Side-chain swaps in a minibinder against a Kiloniella MazZ domain protein

The target is a dATP/dGTP diphosphohydrolase MazZ domain-containing protein from Kiloniella, or possibly one domain of it: MIKNTDETAQNFLKLYQAHQSWSEETFGTEKGPIGPLRHLINEAQEAIECPDDITEYVDCLFLITDAARRAGFSLDELTSAGFDKLEVLKDRNYKRTPEGEPSYHEK

The starting design is an 87-residue minibinder: NDSDEDNRALLREVRDLIDYLHDKYYDLASDNPAAQAAMRSTKARYESFVDDLEAQPQFDANDPDDQDLVISALFFFAFTLLLKLQQ

Structure prediction before any mutation:
């Protein structure tokens, strides 16, 4: 179970790199992050309407990673910021909600 | 009590995996001292994270949310080491 974490990380990196290569070959490298972000708004709405459809979440993943890359963030920078966020989230004042949304009311 | 034993067992397993992953990627980076230094620093940071979890009175190895937190931390750790190797 826990051993799968290493393989999952390697597979995610391969997926990220494959999508990056496809996106850059298809759209070039000069476009900014706003287009993917506007598209992401629409895809998030589609995921809300079809929450059991894994492809909606994949579409969102591709759009947000594409946007962050176009905004100039390396995957290393994004991952470091992600762990910084996880450090904040380990605070246990989150209450479980029916929708699983976190609460930030720690004082 | 039994909750404390479960916590210690989970966090020991997490620390063992951190050691295993660090040693694996550290050895793969044998020709890159800068990457090795970054991997040591990353290991220390994640060990501190685990120490903080162990110190939290509300941490519960049997709570699915705490299990997800641990799995997420391990994913970020492995992923960070992989990225240091590929620089």
């Amino acid at each position: 179970m826990i051993k799968n974490t290493d393989e999952t990380a390697q597979n995610f990196l391969k997926l990220y790199q494959a999508h990056q290569s496809w996106s850059e070959e298809t759209f070039g490298t000069e476009k900014g992050p706003i287009g993917p972000l506007r598209h992401l708004i629409n895809e998030a709405q589609e995921a809300i309407e079809c929450p059991d459809d894994i492809t909606e979440y994949v579409d969102c993943l591709f759009l947000i990673t594409d946007a962050a890359r176009r905004a100039g963030f390396s995957l290393d920078e994004l991952t470091s910021a992600g762990f910084d966020k996880l450090e904040v989230l380990k605070d246990r004042n989150y209450k479980r909600t029916p929708e699983g949304e976190p609460s930030y009311h720690e004082k | 009590n039994d909750s404390d034993e479960d916590n210690r067992a989970l966090l020991r397993e997490v620390r063992d995996l951190i050691d295993y992953l660090h040693d694996k990627y550290y050895d793969l980076a044998s020709d890159n001292p800068a990457a090795q230094a970054a991997m040591r620093s990353t290991k220390a940071r994640y060990e501190s994270f685990v120490d903080d979890l162990e110190a939290q009175p509300q941490f519960d190895a049997n709570d699915p949310d705490d299990q997800d937190l641990v799995i997420s931390a391990l994913f970020f750790f492995a992923f960070t080491l992989l990225l240091k190797l590929q620089q």

The site is mostly helical. The binder's first helix lies against target Ile2, Asp6 and Gln10, and its second meets Phe83, Asp84, Glu87 and Lys90. Its third runs across a largely hydrophobic target surface that includes Ala9, Phe12, Leu13, Leu75, Thr79 and Leu86. Every structure here is predicted, and every binding outcome is inferred from those predictions rather than measured.

The first variant is Asp52Tyr. In the binder's second helix, Asp52 rests against target Lys90 and forms a salt bridge with it. The binder bearing Asp52Tyr is predicted to fall far short of the starting design, which remains the current lead. No reliable bound arrangement emerges, so the new contacts are unknown. Tyrosine probably fails because it brings a bulky, neutral ring where the lysine had a negative partner.

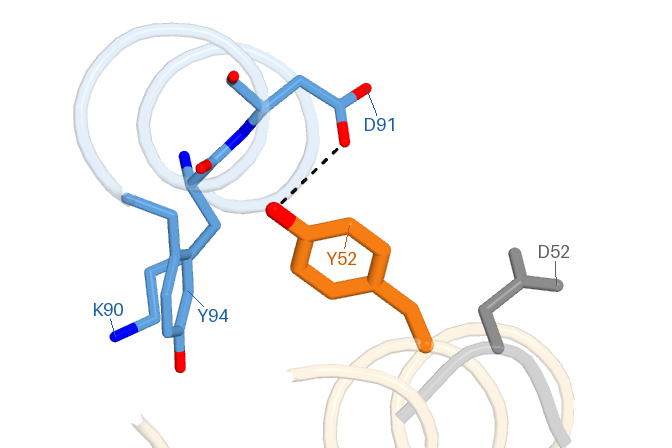
Asp52Tyr is shown near target Lys90, Asp91 and Tyr94, with the old side chain in gray, the new one in orange and target residues in blue. Here and below, any dashes link polar atoms that lie close in one sampled model; some don't hold up in repeat predictions, and the text doesn't count them.

Tyr25His changes a first-helix residue that hydrogen bonds to target Asp6 and Gln10. There is reason to expect that this swap makes binding much weaker, and it is set aside. The variant cannot be placed on the target with confidence. Histidine can form hydrogen bonds, but it is shorter and may not reach the partners of the tyrosine hydroxyl.

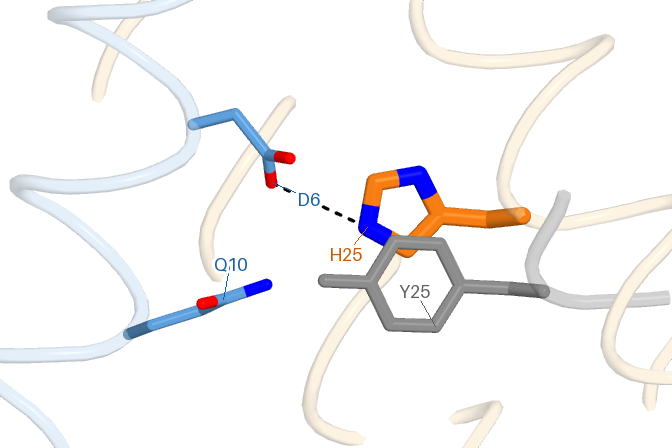
Tyr25His is shown with target Asp6 and Gln10.

Leu17Glu replaces a first-helix leucine that lies against target Ile2. Relative to the current lead, the swap seems to favor complex formation in the prediction, and it is carried forward. Glu17 still touches Ile2, and elsewhere binder Asp66 gains a hydrogen bond to target Tyr94. Glutamate may suit a partly exposed position, keeping contact through its methylene groups while its charge faces water, though the local contacts do not explain the gain.

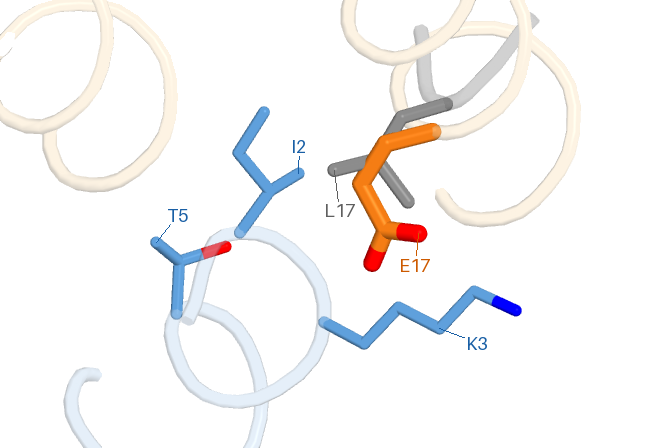
Leu17Glu is shown with target Ile2, Lys3 and Thr5.

Phe49Gln alters the second helix, where the phenyl ring sits against target Phe83, Glu87 and Lys90. The computed comparison with the current lead comes out far worse, so Phe49 stays. The variant has no dependable bound structure. A flexible, polar amide is probably a poor substitute for a broad ring that covers both an aromatic neighbor and the carbon portions of two charged side chains.

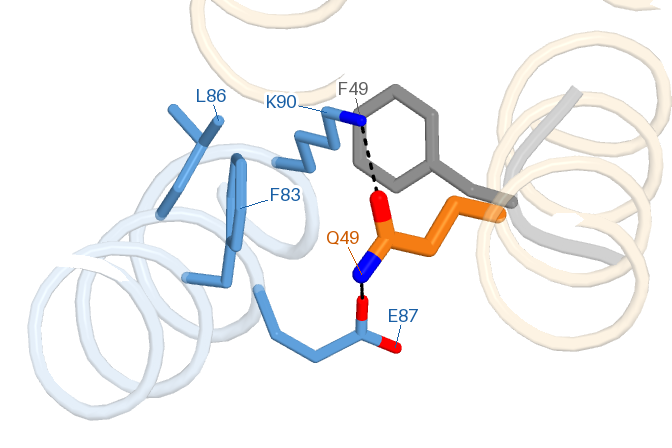
Phe49Gln is shown with target Phe83, Leu86, Glu87 and Lys90.

Val14Ile adds one carbon to a first-helix residue that only grazes target Ile2. The binder bearing Val14Ile is predicted to underperform the current lead, and the swap is dropped. Isoleucine makes the same marginal contact, so the extra bulk buys no clear packing. The contacts do not show why it does worse.

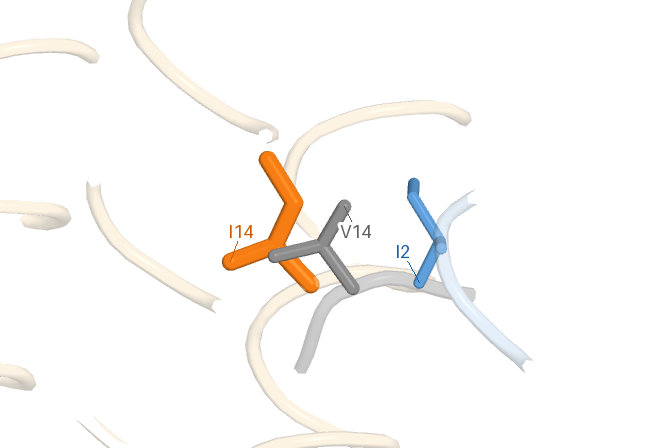
Val14Ile is shown with target Ile2.

Tyr25Phe removes the hydroxyl from the binder tyrosine, which leans on target Asp6 and hydrogen bonds to both Asp6 and Gln10. Binding is expected to become much weaker, and the lead is unchanged. The modelled complex is too uncertain to read contacts from. Since phenylalanine keeps the ring, the hydroxyl is the likely requirement, and the histidine result suggests that a polar group on a shorter side chain is not enough.

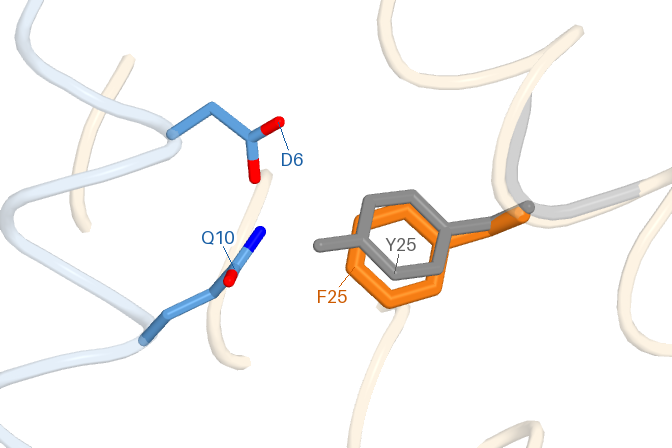
Tyr25Phe is shown with target Asp6 and Gln10, with the variant laid onto the earlier design's pose.

Leu82Met falls in the third helix, where leucine contacts target Gln10 and Leu13. Relative to the current lead, the swap is predicted to strongly disfavor complex formation, and it is not kept. No trustworthy placement on the target results. Both residues are hydrophobic and similar in size, so shape may be what matters, with branched leucine fitting a space that the longer, more flexible methionine fills poorly.

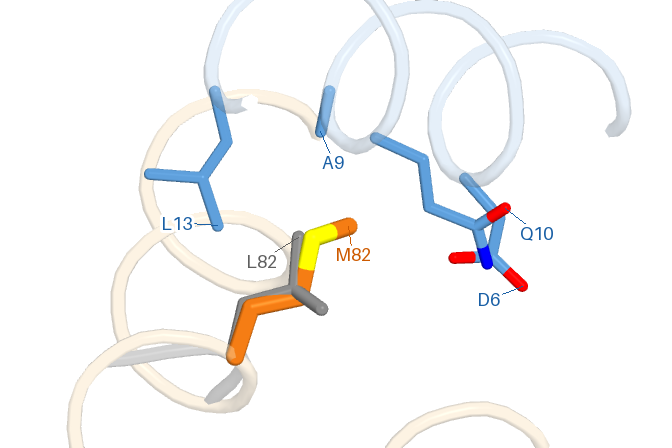
Leu82Met is shown with target Asp6, Ala9, Gln10 and Leu13.

Ala78Glu changes a small third-helix residue in light contact with target Thr5, Asp6 and Ala9. Set against the current lead, the computed result is far worse, so alanine stays. Where this variant would sit is unclear. Glutamate probably crowds the target helix and brings a negative charge close to Asp6. A residue that makes little contact may still have little room to grow.

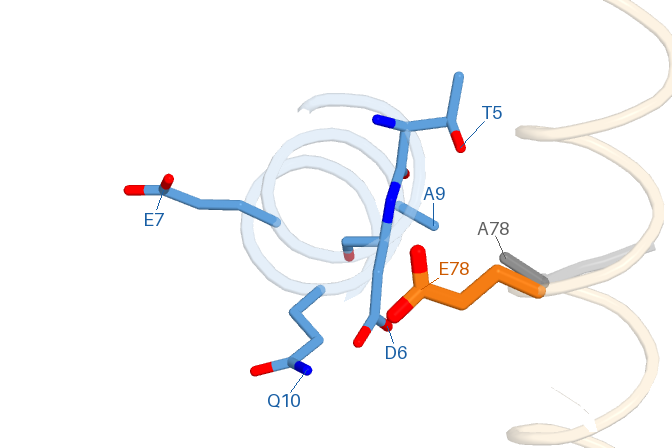
Ala78Glu is shown with target Thr5, Asp6, Glu7, Ala9 and Gln10, with the variant laid onto the earlier design's pose.

Ser72Gln lengthens a third-helix residue that, in the current lead, only just reaches target Leu86. The binder bearing Ser72Gln is predicted to outperform that lead, making Leu17Glu + Ser72Gln the new one. Gln72 now packs against Leu86. Its longer side chain probably closes a gap, which illustrates how a polar residue can offer useful carbon surface to a hydrophobic neighbor.

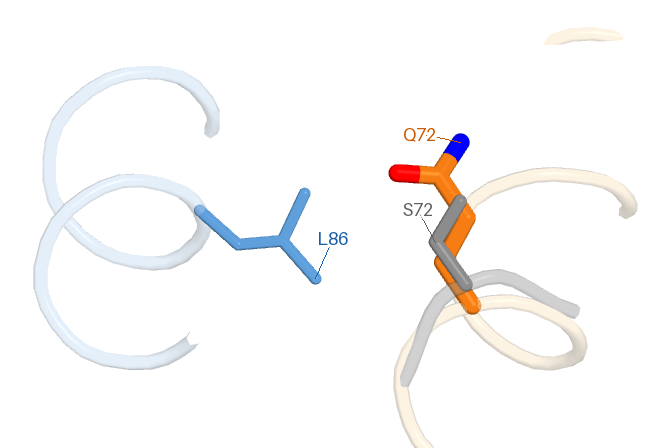
Ser72Gln is shown with target Leu86.

Tyr25Phe is now made in the lead that carries Gln72. Binder Tyr25 still rests on target Asp6 and hydrogen bonds to Asp6 and Gln10. There is reason to expect much weaker binding here too, and tyrosine is retained. Again the prediction gives no convincing complex. The added packing at position 72 apparently cannot make up for the missing hydroxyl.

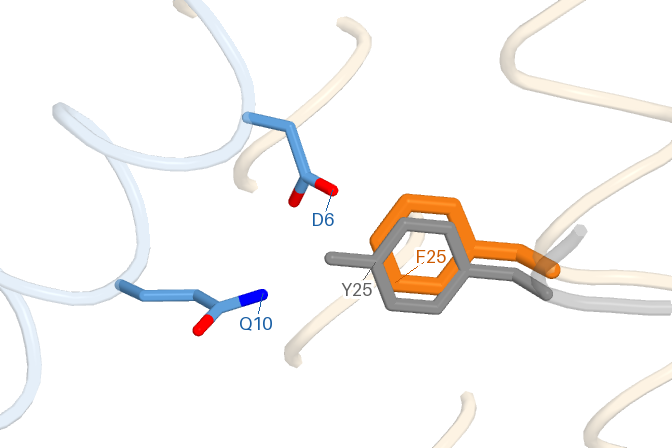
Tyr25Phe is shown with target Asp6 and Gln10.

Phe79Leu shrinks a third-helix residue that contacts target Ala9, Phe12, Leu13, Leu75 and Thr79. Relative to the current lead, the swap seems to favor the modelled complex, and the lead becomes Leu17Glu + Ser72Gln + Phe79Leu. Leu79 keeps only the contacts with Phe12 and Thr79, but other parts of the interface shift. Binder Phe49 gains contact with target Leu86, binder Leu82 reaches target Ala9, and binder Gln56 hydrogen bonds to the backbone of target Lys90. Meanwhile, binder Gln56 and Gln58 lose their contacts with target Tyr94, including a hydrogen bond from Gln58 to its backbone. One reading is that the smaller side chain lets the helices settle into a better overall fit.

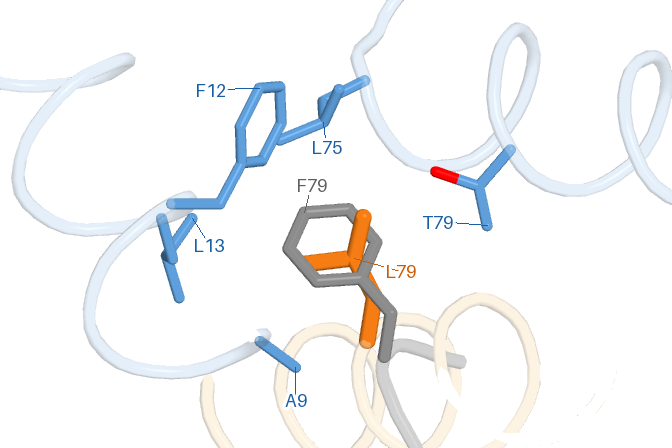
Phe79Leu is shown with target Ala9, Phe12, Leu13, Leu75 and Thr79.

Gln58Asn shortens a binder loop residue that lies against target Arg92. The computed comparison puts it about level with the current lead, which stays in place. Asn58 merely brushes Arg92, suggesting that close packing at this position contributes little.

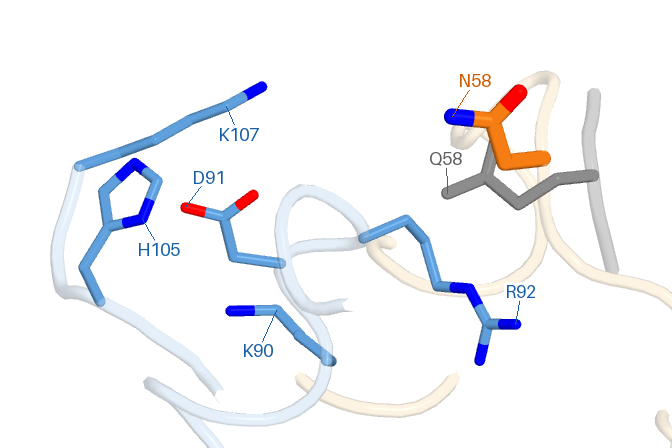
Gln58Asn is shown with target Lys90, Asp91, Arg92, His105 and Lys107.

Gln58Asp puts a negative charge in place of the same glutamine beside target Arg92. The binder bearing Gln58Asp is predicted to perform much like the current lead, and the swap is not adopted. Asp58 keeps the contact with Arg92 and adds a salt bridge, while binder Leu69 loses contact with target Leu86. These changes may cancel, or an ion pair on a loop may be worth little in water. With the asparagine result, this points to a tolerant position.

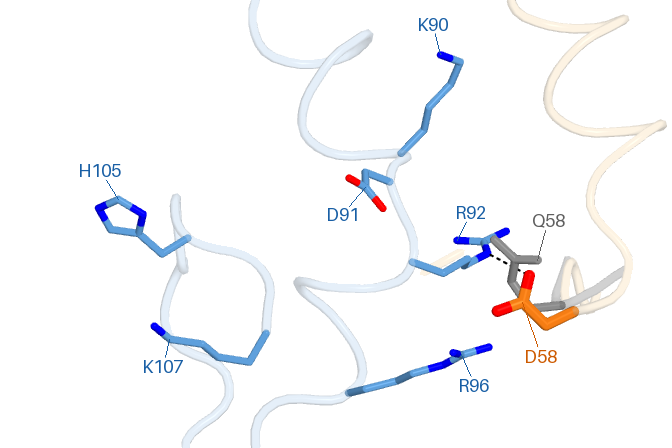
Gln58Asp is shown with target Lys90, Asp91, Arg92, Arg96, His105 and Lys107.

Leu74Ser replaces a third-helix leucine that sits against target Ile2 and Thr5. This swap is expected to make binding weaker, so leucine stays. Ser74 touches Thr5 and hydrogen bonds to it but no longer reaches Ile2. Binder Val14 now packs against that isoleucine, and binder Glu13 hydrogen bonds to the backbone of target Met1. These additions apparently do not repay the loss of leucine's hydrophobic cover.

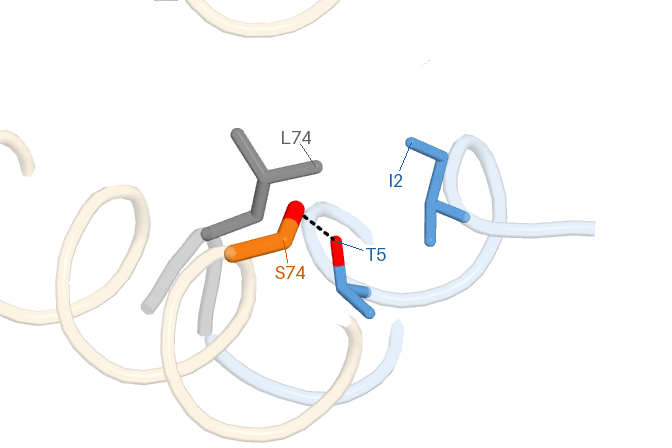
Leu74Ser is shown with target Ile2 and Thr5.

Arg45Trp changes a second-helix arginine that lies on target Phe83 and forms salt bridges with Asp84 and Glu87. Relative to the current lead, the swap is predicted to strongly disfavor complex formation, and it is discarded. Trp45 keeps the Phe83 contact but loses both bridges, and binder Asp52 ends up near the like charge of target Glu87. Binder Phe49 and Phe76 lose contact with target Leu86 and Gly82, respectively, and binder Gln56 loses its hydrogen bond to the target's Lys90 backbone, although binder Gln58 gains contact with target Tyr94. Arginine probably suits this acidic patch because it supplies positive charge as well as packing.

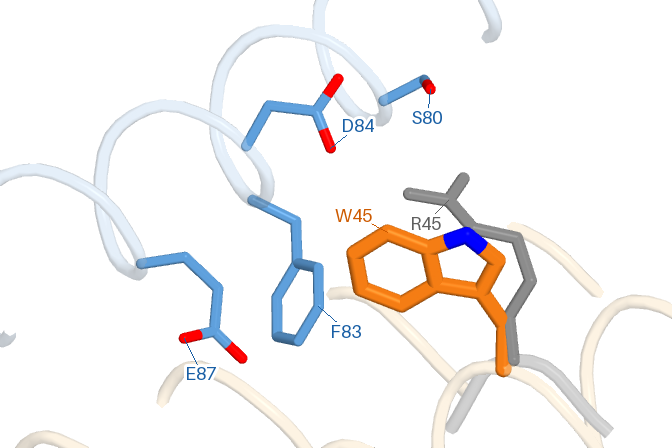
Arg45Trp is shown with target Ser80, Phe83, Asp84 and Glu87.

Ile71Glu alters a third-helix residue that makes glancing contact with target Thr5. Against the current lead, the computed result is worse, and isoleucine is kept. Glu71 lies against target Met1 instead. Losing a hydrophobic side chain may disturb local packing, but the contacts give no clear explanation.

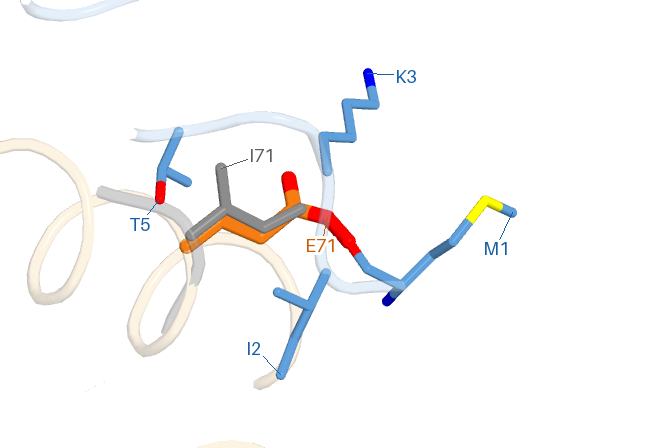
Ile71Glu is shown with target Met1, Ile2, Lys3 and Thr5.

The best design of the series is Leu17Glu + Ser72Gln + Phe79Leu. It is predicted to be far better than the starting design, and its interface is modelled with confidence.

Its sequence is: NDSDEDNRALLREVRDEIDYLHDKYYDLASDNPAAQAAMRSTKARYESFVDDLEAQPQFDANDPDDQDLVIQALFFFALTLLLKLQQ

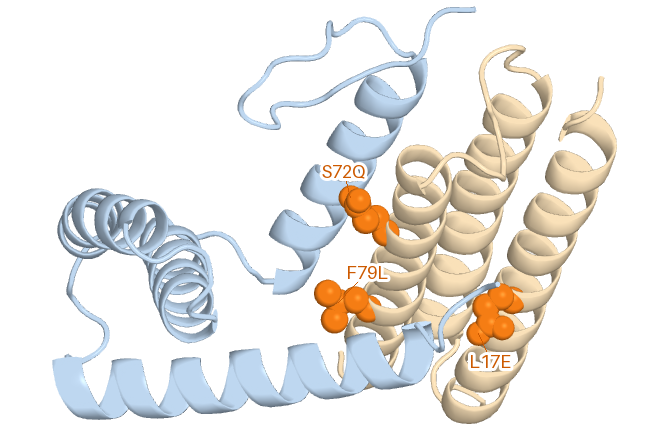
The whole final complex is shown with the target in pale blue, the binder in pale orange and the side chains from Leu17Glu + Ser72Gln + Phe79Leu as orange spheres.

Against this target, the predictions favor a closely fitted hydrophobic face on the binder's third helix. Leu74 covers target Ile2 and Thr5, Leu79 meets target Phe12 and Thr79, and Leu82 meets target Ala9 and Gln10. Leucine is preferred to serine, phenylalanine and methionine at those positions, respectively. Binder Phe75, Phe76 and Leu83 extend this face, though no variant tests them. Alongside it, the predictions favor an aromatic ring at binder position 49 against target Phe83 and Leu86, and the reach of glutamine at position 72 toward Leu86.

They also favor specific polar partners on the binder: Tyr25 with its hydroxyl for target Asp6 and Gln10, positive Arg45 for target Asp84 and Glu87, and negative Asp52 for target Lys90. Glutamate is preferred to leucine at binder position 17, for uncertain reasons, while position 58 accepts glutamine, asparagine or aspartate about equally. The predictions argue against removing the Tyr25 hydroxyl, trading Arg45 or Asp52 for aromatic bulk, placing glutamate at binder position 71 or 78, and enlarging binder Val14 to isoleucine.